Editing a minibinder against a Pyrinomonas phosphatase

The target was a protein tyrosine/serine phosphatase from Pyrinomonas: MRTFRRAAILVLLLCVGSTAQQTTRASAPVANANASVREATHDLPNFARVDEHLYRGAQPTEDGLRKLKAMGIKTVINLRDDDERAARERDLVQALGMRYFNVPMRGLSRPTDEQIARVIALIDAPENWPVFIHCKRGADRTGTVIACYRIARQGWKAKEAIAEAKRFGMSFFVFAMRDYIRDYERRCGQANCVAATSKMATQH

The starting design was a 70-residue minibinder: MSPEIYDKVKKFAISMKDDLIDMIDDNPEDKENIETTVEEFVNDFIKENGLDDSKKGEVLEIVKEIIKEL

Co-folded model of the target and the binder:
Amino acid sequence: MRTFRRAAILVLLLCVGSTAQQTTRASAPVANANASVREATHDLPNFARVDEHLYRGAQPTEDGLRKLKAMGIKTVINLRDDDERAARERDLVQALGMRYFNVPMRGLSRPTDEQIARVIALIDAPENWPVFIHCKRGADRTGTVIACYRIARQGWKAKEAIAEAKRFGMSFFVFAMRDYIRDYERRCGQANCVAATSKMATQH
Amino acid sequence: MSPEIYDKVKKFAISMKDDLIDMIDDNPEDKENIETTVEEFVNDFIKENGLDDSKKGEVLEIVKEIIKEL
């Protein structure tokens, strides 16, 4: 249903000459109207739009970073280790005139609340928009941050947010990430996620 | 254990190994989390498949054998 569904959407828009039935339908429905759809390329692997201000992906190539600039991205957030690879990326991102933040997260363990609060505060800052966030695969670390963002800012349930993360390749065996997302939803339902997130981000 | 369960364990362990290689290449310090990650997977596998806790050691040995080169 894959390529046919994409082709059918485009063809249906052209073929709505059989019109009598199709008045308002956009294309095929999305399970959540704000859900991301992958648009991966060689230079921007696992790439997608999250909302009007936020994009996600795997590690871009150098040409991928140039394409992000050409798309109007103002800020790159890297969740990988703060090492020579991150330093080279910082230099290129800054030379392209974009802002760069590195918020390292481990791939096989829960994130800390401080890491999540820091990243969400960066995403929330209008001076950073539009933002691109990535890790290595765009799946586990990136998927966890996006899931928390969906919960805190768009009112998603953990189940919906985890389902999106799985579509982007979140590992089935890193249970700590999914448990964190569920815990995060519970805390947001009982606490002010916005105020707590901003406060934690400024302390470190 | 049944051949069906054995094949399921092998399939998951091979997939996990491939991902772990990439993750450790990205962050070598994650090597220290491999044992915990594997134990959590085995515990979940036992629970999700309705296996008796006495099967835990058998499942763990299959997983360890497949990923032993990490």
């Amino acid at each position: 249903m894959r390529t046919f569904r994409r082709a059918a959407i485009l063809v249906l828009l052209l073929c709505v000459g059989s019109t009598a039935q199709q008045t308002t339908r956009a294309s095929a429905p999305v399970a959540n109207a704000n859900a991301s759809v992958r648009e991966a390329t060689h230079d921007l692997p696992n790439f997608a739009r999250v909302d009007e201000h936020l994009y996600r992906g795997a590690q871009p190539t150098e040409d991928g970073l140039r394409k992000l600039k050409a798309m109007g991205i103002k800020t790159v957030i890297n969740l990988r280790d703060d090492d020579e690879r991150a330093a080279r990326e910082r230099d290129l991102v800054q030379a392209l005139g974009m802002r760069y933040f590195n918020v390292p997260m481990r791939g096989l363990s829960r994130p800390t609340d401080e890491q999540i609060a820091r990243v969400i505060a960066l995403i929330d800052a209008p001076e950073n928009w539009p933002v691109f966030i990535h890790c290595k695969r765009g799946a586990d670390r990136t998927g966890t941050v996006i899931a928390c963002y969906r919960i805190a800012r768009q009112g998603w349930k953990a189940k919906e947010a985890i389902a999106e993360a799985k579509r982007f390749g979140m590992s089935f065996f890193v249970f700590a990430m999914r448990d964190y997302i569920r815990d995060y939803e519970r805390r947001c339902g009982q606490a002010n996620c916005v105020a707590a997130t901003s406060k934690m981000a400024t302390q470190h | 254990m049944s051949p069906e369960i054995y094949d399921k364990v092998k399939k998951f362990a091979i997939s996990m190994k491939d991902d772990l290689i990439d993750m450790i290449d990205d962050n070598p310090e994650d090597k220290e989390n491999i044992e915990t990650t594997v134990e959590e997977f085995v515990n979940d596998f036992i629970k999700e498949n309705g296996l008796d806790d006495s099967k835990k050691g058998e499942v763990l040995e299959i997983v360890k054998e497949i990923i032993k080169e990490l």

The site on the target had a positively charged cluster (R80, R85, K136 and R141), a loop running from R106 through G107 and L108 to S109, and an aromatic patch around F172, F173 and F175. The binder faced it with helix 1, helix 2 and the loop between them. Residue numbers up to 70 belong to the binder, and higher ones to the target. All structures and binding effects here were computed, and none was measured.

1. The first design combined D26H and E29R. In helix 1, D26 had formed salt bridges with the target's R80, R85 and R141, while E29 in helix 2 had paired with R106. The edits were predicted to weaken binding greatly. No reliable pose emerged, plausibly because acids facing arginines had given way to a mostly neutral ring and a positive charge.

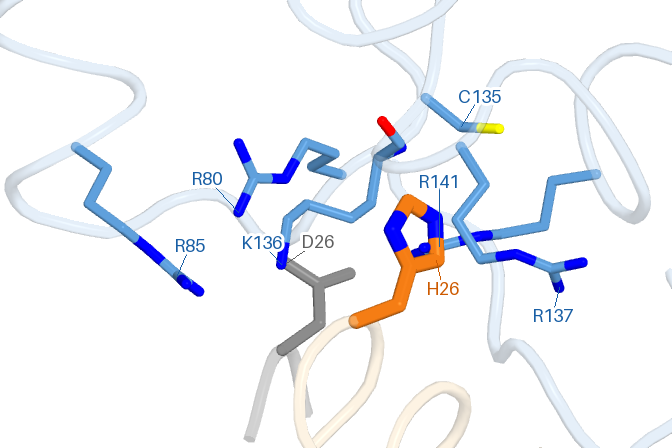
D26H overlaid on the earlier pose near R80, R85, K136 and R141, with the old side chain gray, the new one orange and target residues blue. Throughout, dashed lines are the polar contacts of just the one model drawn; the text counts only contacts that most of the models share.

2. D25N changed a helix 1 residue that only grazed the target's R85. Binding was predicted to strengthen, and this design became the current lead. N25 remained just as peripheral, although E29 now also lay against R106. The contacts offered no clear explanation for the gain.

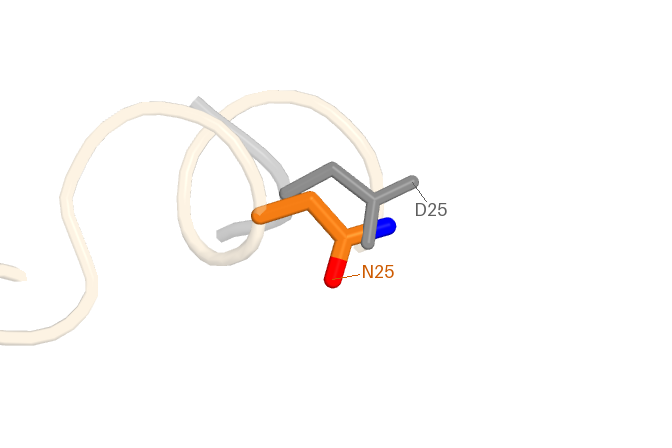
D25N, with no target residue close enough to be drawn.

3. D26P came with F41E, changing the aspartate at the positive cluster and a helix 2 phenylalanine that rested on the target's F172 and F173. The prediction was for much weaker binding, and the binder could not be placed with confidence. Proline removes the charge and tends to disrupt helices, while glutamate is a poor partner for aromatic rings, so either could have been responsible.

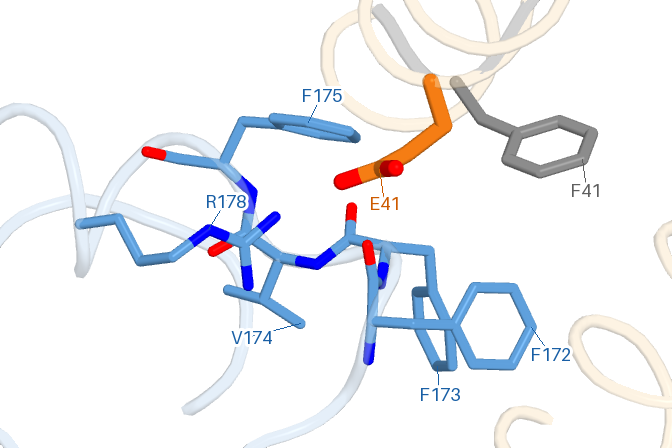
F41E overlaid on the earlier pose beside the target's F172, F173 and F175.

4. Next were L20N and N33D. L20 in helix 1 had touched the target's L108 and F173, and N33 in helix 2 had also leaned on L108. Predicted binding fell sharply, with no dependable pose. Putting a polar amide into a greasy contact was a likely cost, though the edits were not tested apart.

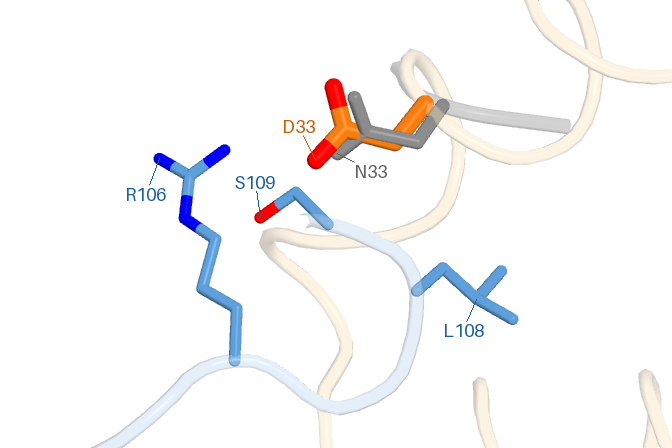
N33D overlaid on the earlier pose near the target's R106, L108 and S109.

5. E32W and E40W put tryptophans into helix 2. In the current lead, E32 had no persistent target contact, and E40 lay against F175. This pair was predicted to weaken binding severely and left the pose uncertain. The bulky rings may have been hard to accommodate, but there were no trustworthy contacts to check.

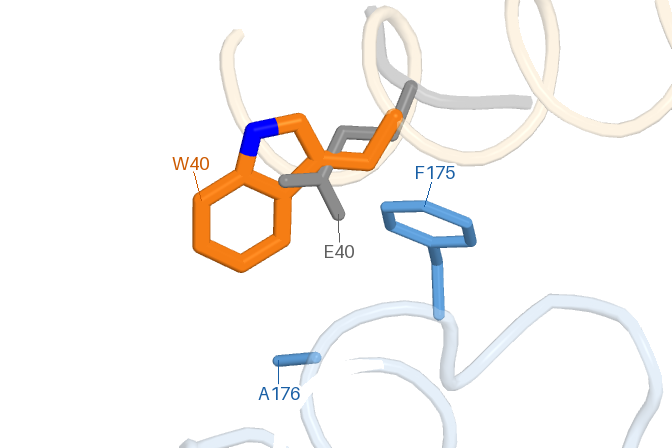
E40W with the target's F175 and A176.

6. M16L and E40Q altered the helix 1 methionine that touched F172 and F173 and the glutamate beside F175. Modelled binding was far weaker. Q40 still met F175, but L16 reached only F173, and the binder's F12 and S15 also lost F172. Branched leucine may have fitted the patch less well than flexible methionine.

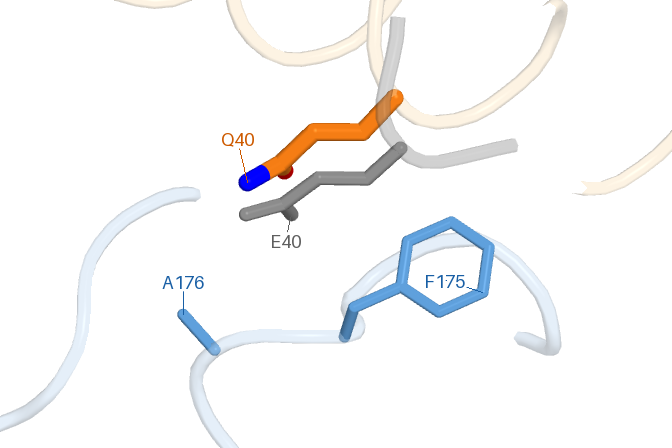
E40Q beside the target's F175 and A176.

7. D30V and I34L both fell in helix 2. D30 had hydrogen-bonded to the backbone of the target's G107 and L108, whereas I34 only brushed L108. A large drop in binding was predicted, and no convincing pose was found. Valine's side chain cannot make hydrogen bonds, which made D30V the more obvious suspect.

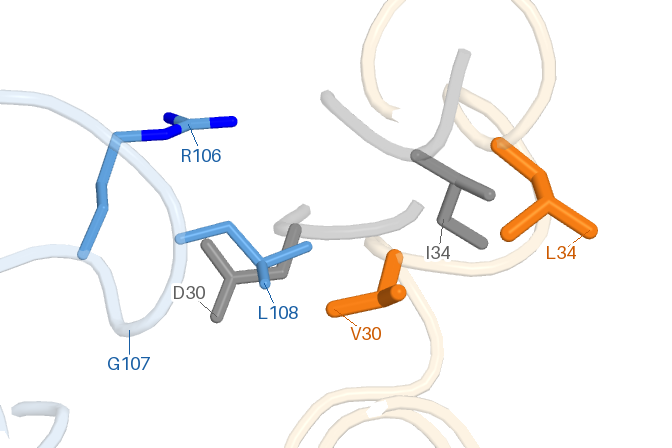
D30V and I34L with the target's R106, G107 and L108.

8. F12Q was paired with E40M. F12 in helix 1 had rested on the target's F172, and E40 on F175. Together they were predicted to strengthen binding, and both passed into the current lead. Q12 hardly reached F172, but M40 covered A176 as well as F175. The binder's F41 gained F175 and D26 gained a salt bridge with K136, while S15 lost F172 and D30 lost its hydrogen bond to L108. A slender, nonpolar chain probably suited position 40, although either edit could have supplied the gain.

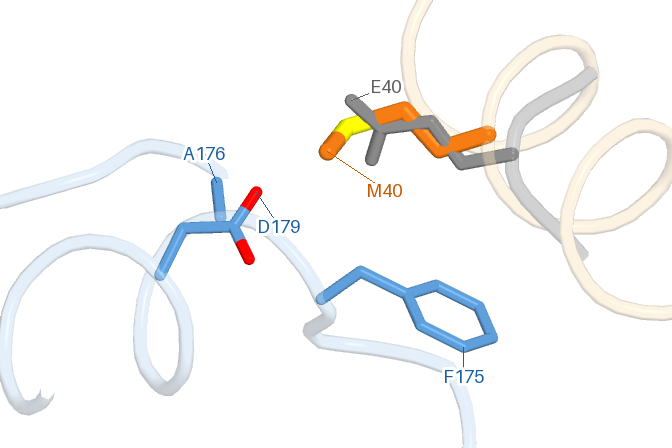
E40M near the target's F175, A176 and D179.

9. D26W and N33D changed the aspartate bridging R80, R85, K136 and R141 and the asparagine against L108. Binding was predicted to weaken. W26 kept a backbone hydrogen bond to R85 and lay against K136 and R137, but could form no salt bridges. D33 gained one with R106, apparently too little to compensate.

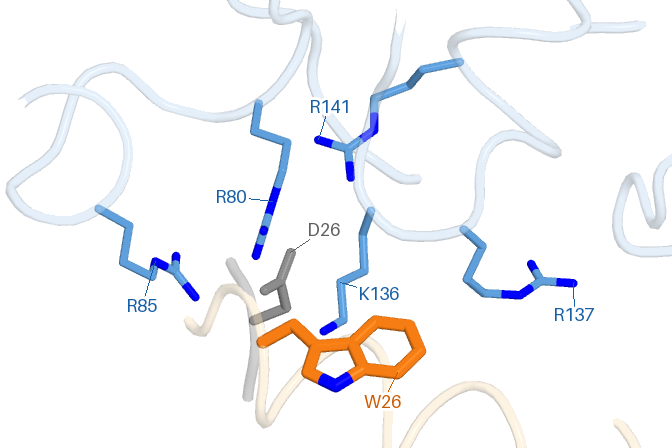
D26W among the target's R80, R85, K136, R137 and R141.

10. D26E and E32D preserved charge, lengthening the acid at the positive cluster and shortening one with no lasting target contact. The design came out weaker in predicted binding. E26 still paired with R80, R85 and R141, but lost the K136 salt bridge and the backbone hydrogen bond to R85. D32 stayed unengaged. This suggested that length mattered at position 26 as well as charge.

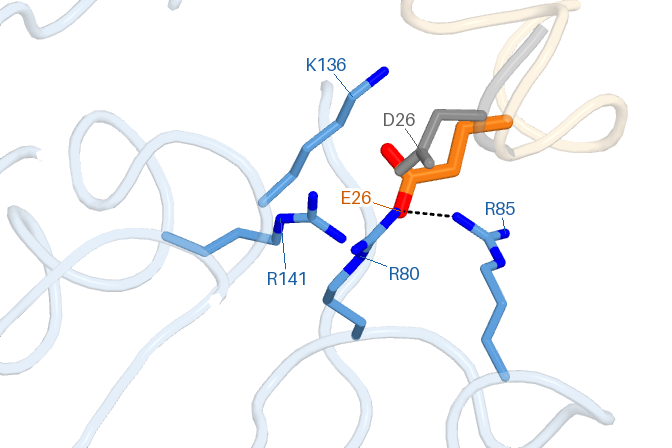
D26E among the target's R80, R85, K136 and R141.

11. M16F and D19S replaced helix 1 residues that both touched the target's F173. The pair was predicted to weaken binding. Both new side chains still met F173, but L20 lost it, M40 lost A176 and D26 lost its K136 salt bridge, although D30 regained its hydrogen bond to L108. A rigid ring at position 16 may have shifted how the helices sat.

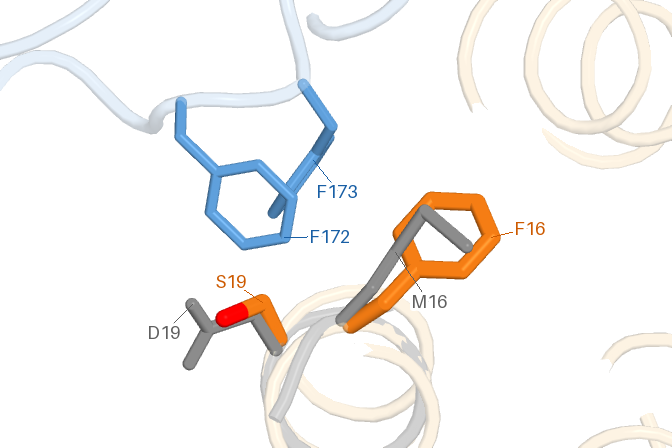
M16F and D19S beside the target's F172 and F173.

12. D26Q came with D44F, changing the cluster's aspartate and a helix 2 aspartate that lay against F175. Predicted binding weakened substantially. Q26 hydrogen-bonded to R80 and touched K136, but the salt bridges were gone, and F44 reached only the same F175. Hydrogen bonds added by D30 and N33 to the target's L108 and S109 seemingly could not replace the lost charge pairing.

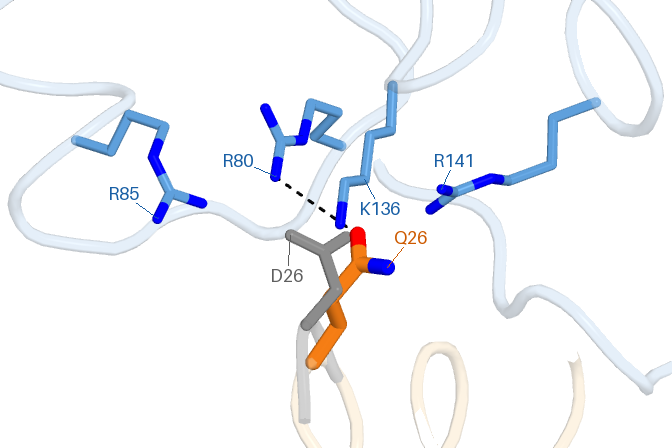
D26Q among the target's R80, R85, K136 and R141.

13. M16Y and M40I replaced the methionine on F173 and the one on F175 and A176. The result was a steep loss of predicted binding. Y16 kept F173, and I40 traded A176 for F173. The binder's F41 and D44 came away from F175, and the K136 salt bridge passed from D26 to D22. Stiffer side chains may have followed the aromatic surface less well than methionine did.

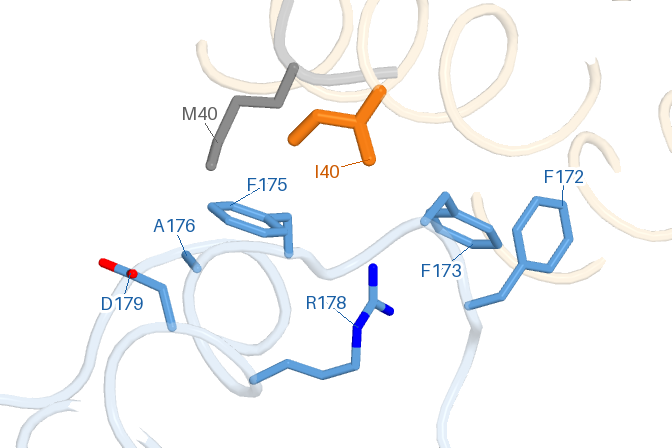
M40I near the target's F173, F175 and A176.

14. D19F was combined with N33D. D19 had touched only the target's F173, and N33 only L108. The edits were predicted to strengthen binding, and both joined the current lead. F19 spread across L108, S171, F173 and V174, while D33 kept L108 and added a salt bridge with R106. Contact with F173 shifted from L20, M23 and T37 to S15 and F41. A ring probably suited this largely nonpolar surface better than a charge. N33D had also appeared in designs 4 and 9, but with different partners, so the credit could not be divided.

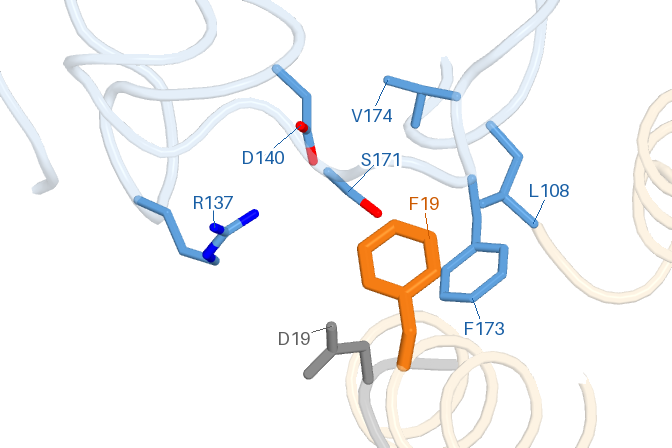
D19F among the target's L108, S171, F173 and V174.

15. S15Q lengthened a helix 1 residue that touched the target's F173. Predicted binding was essentially unchanged, and the current lead stayed. Q15 met the same ring, and D26 recovered a salt bridge with R141 that the current lead lacked. The longer side chain seemed to find nothing more to hold.

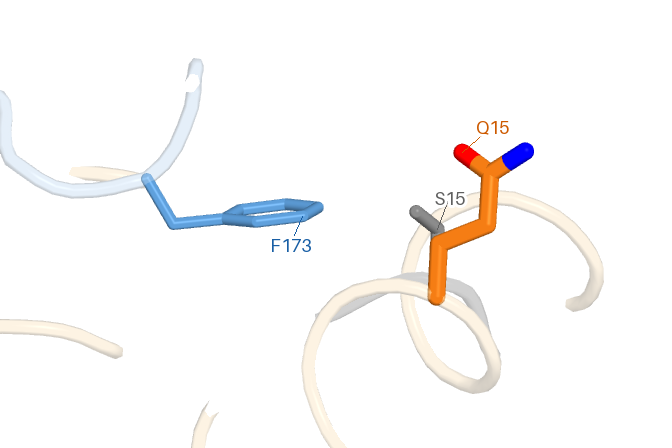
S15Q beside the target's F173.

16. N27K and E32S changed a loop residue resting on the target's D81 and a glutamate that by now paired with R106. They made no appreciable difference to predicted binding and were not kept. K27 formed a salt bridge with D81, S32 made a hydrogen bond to R106 in place of the salt bridge, and D26 swapped K136 for R141. The gains and losses may have cancelled.

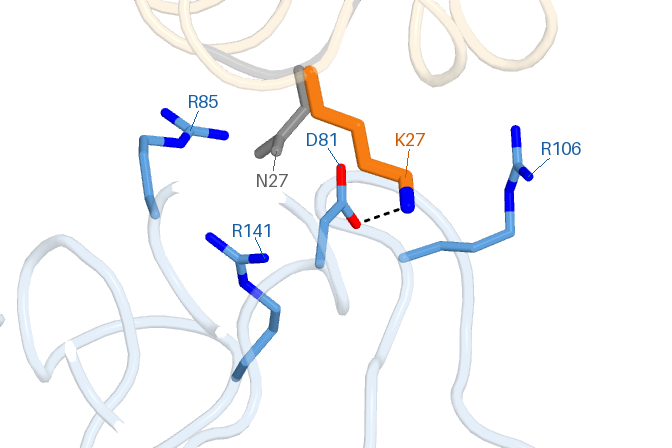
N27K near the target's D81, R85, R106 and R141.

Design 14 was the best overall, carrying F12Q, D19F, D25N, N33D and E40M. It had a confidently modelled interface and was predicted to bind far more strongly than the starting design.

Its sequence was: MSPEIYDKVKKQAISMKDFLIDMINDNPEDKEDIETTVEMFVNDFIKENGLDDSKKGEVLEIVKEIIKEL

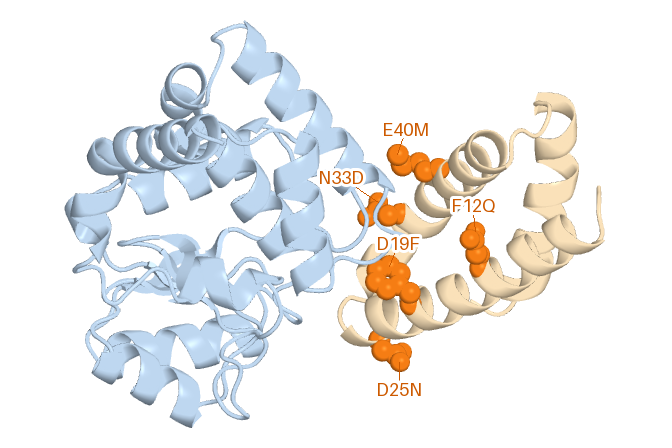
The final complex, with the target pale blue, the binder pale orange and side chains that differ from the start as orange spheres.

For this target, the predictions favored a short acid at binder position 26, facing R80, R85 and K136. Every design that replaced that aspartate fared worse, even with glutamate, though each also carried a second edit. Along the target's R106 loop, they favored D30 against the G107 backbone and acids within reach of R106, as at positions 32 and 33.

The rest of the favored interface was mostly nonpolar: a phenylalanine at 19 spanning L108 and F173, L20 and M23 against L108, flexible methionines at 16 and 40, and F41 on the aromatic patch. Positions 15, 27 and 32 appeared to tolerate some polar substitutions. Judging from paired edits, the changes to avoid were polar side chains at 20 or 41, valine at 30, branched or aromatic replacements at 16 or 40, and anything that removed the charge or extended the reach of D26.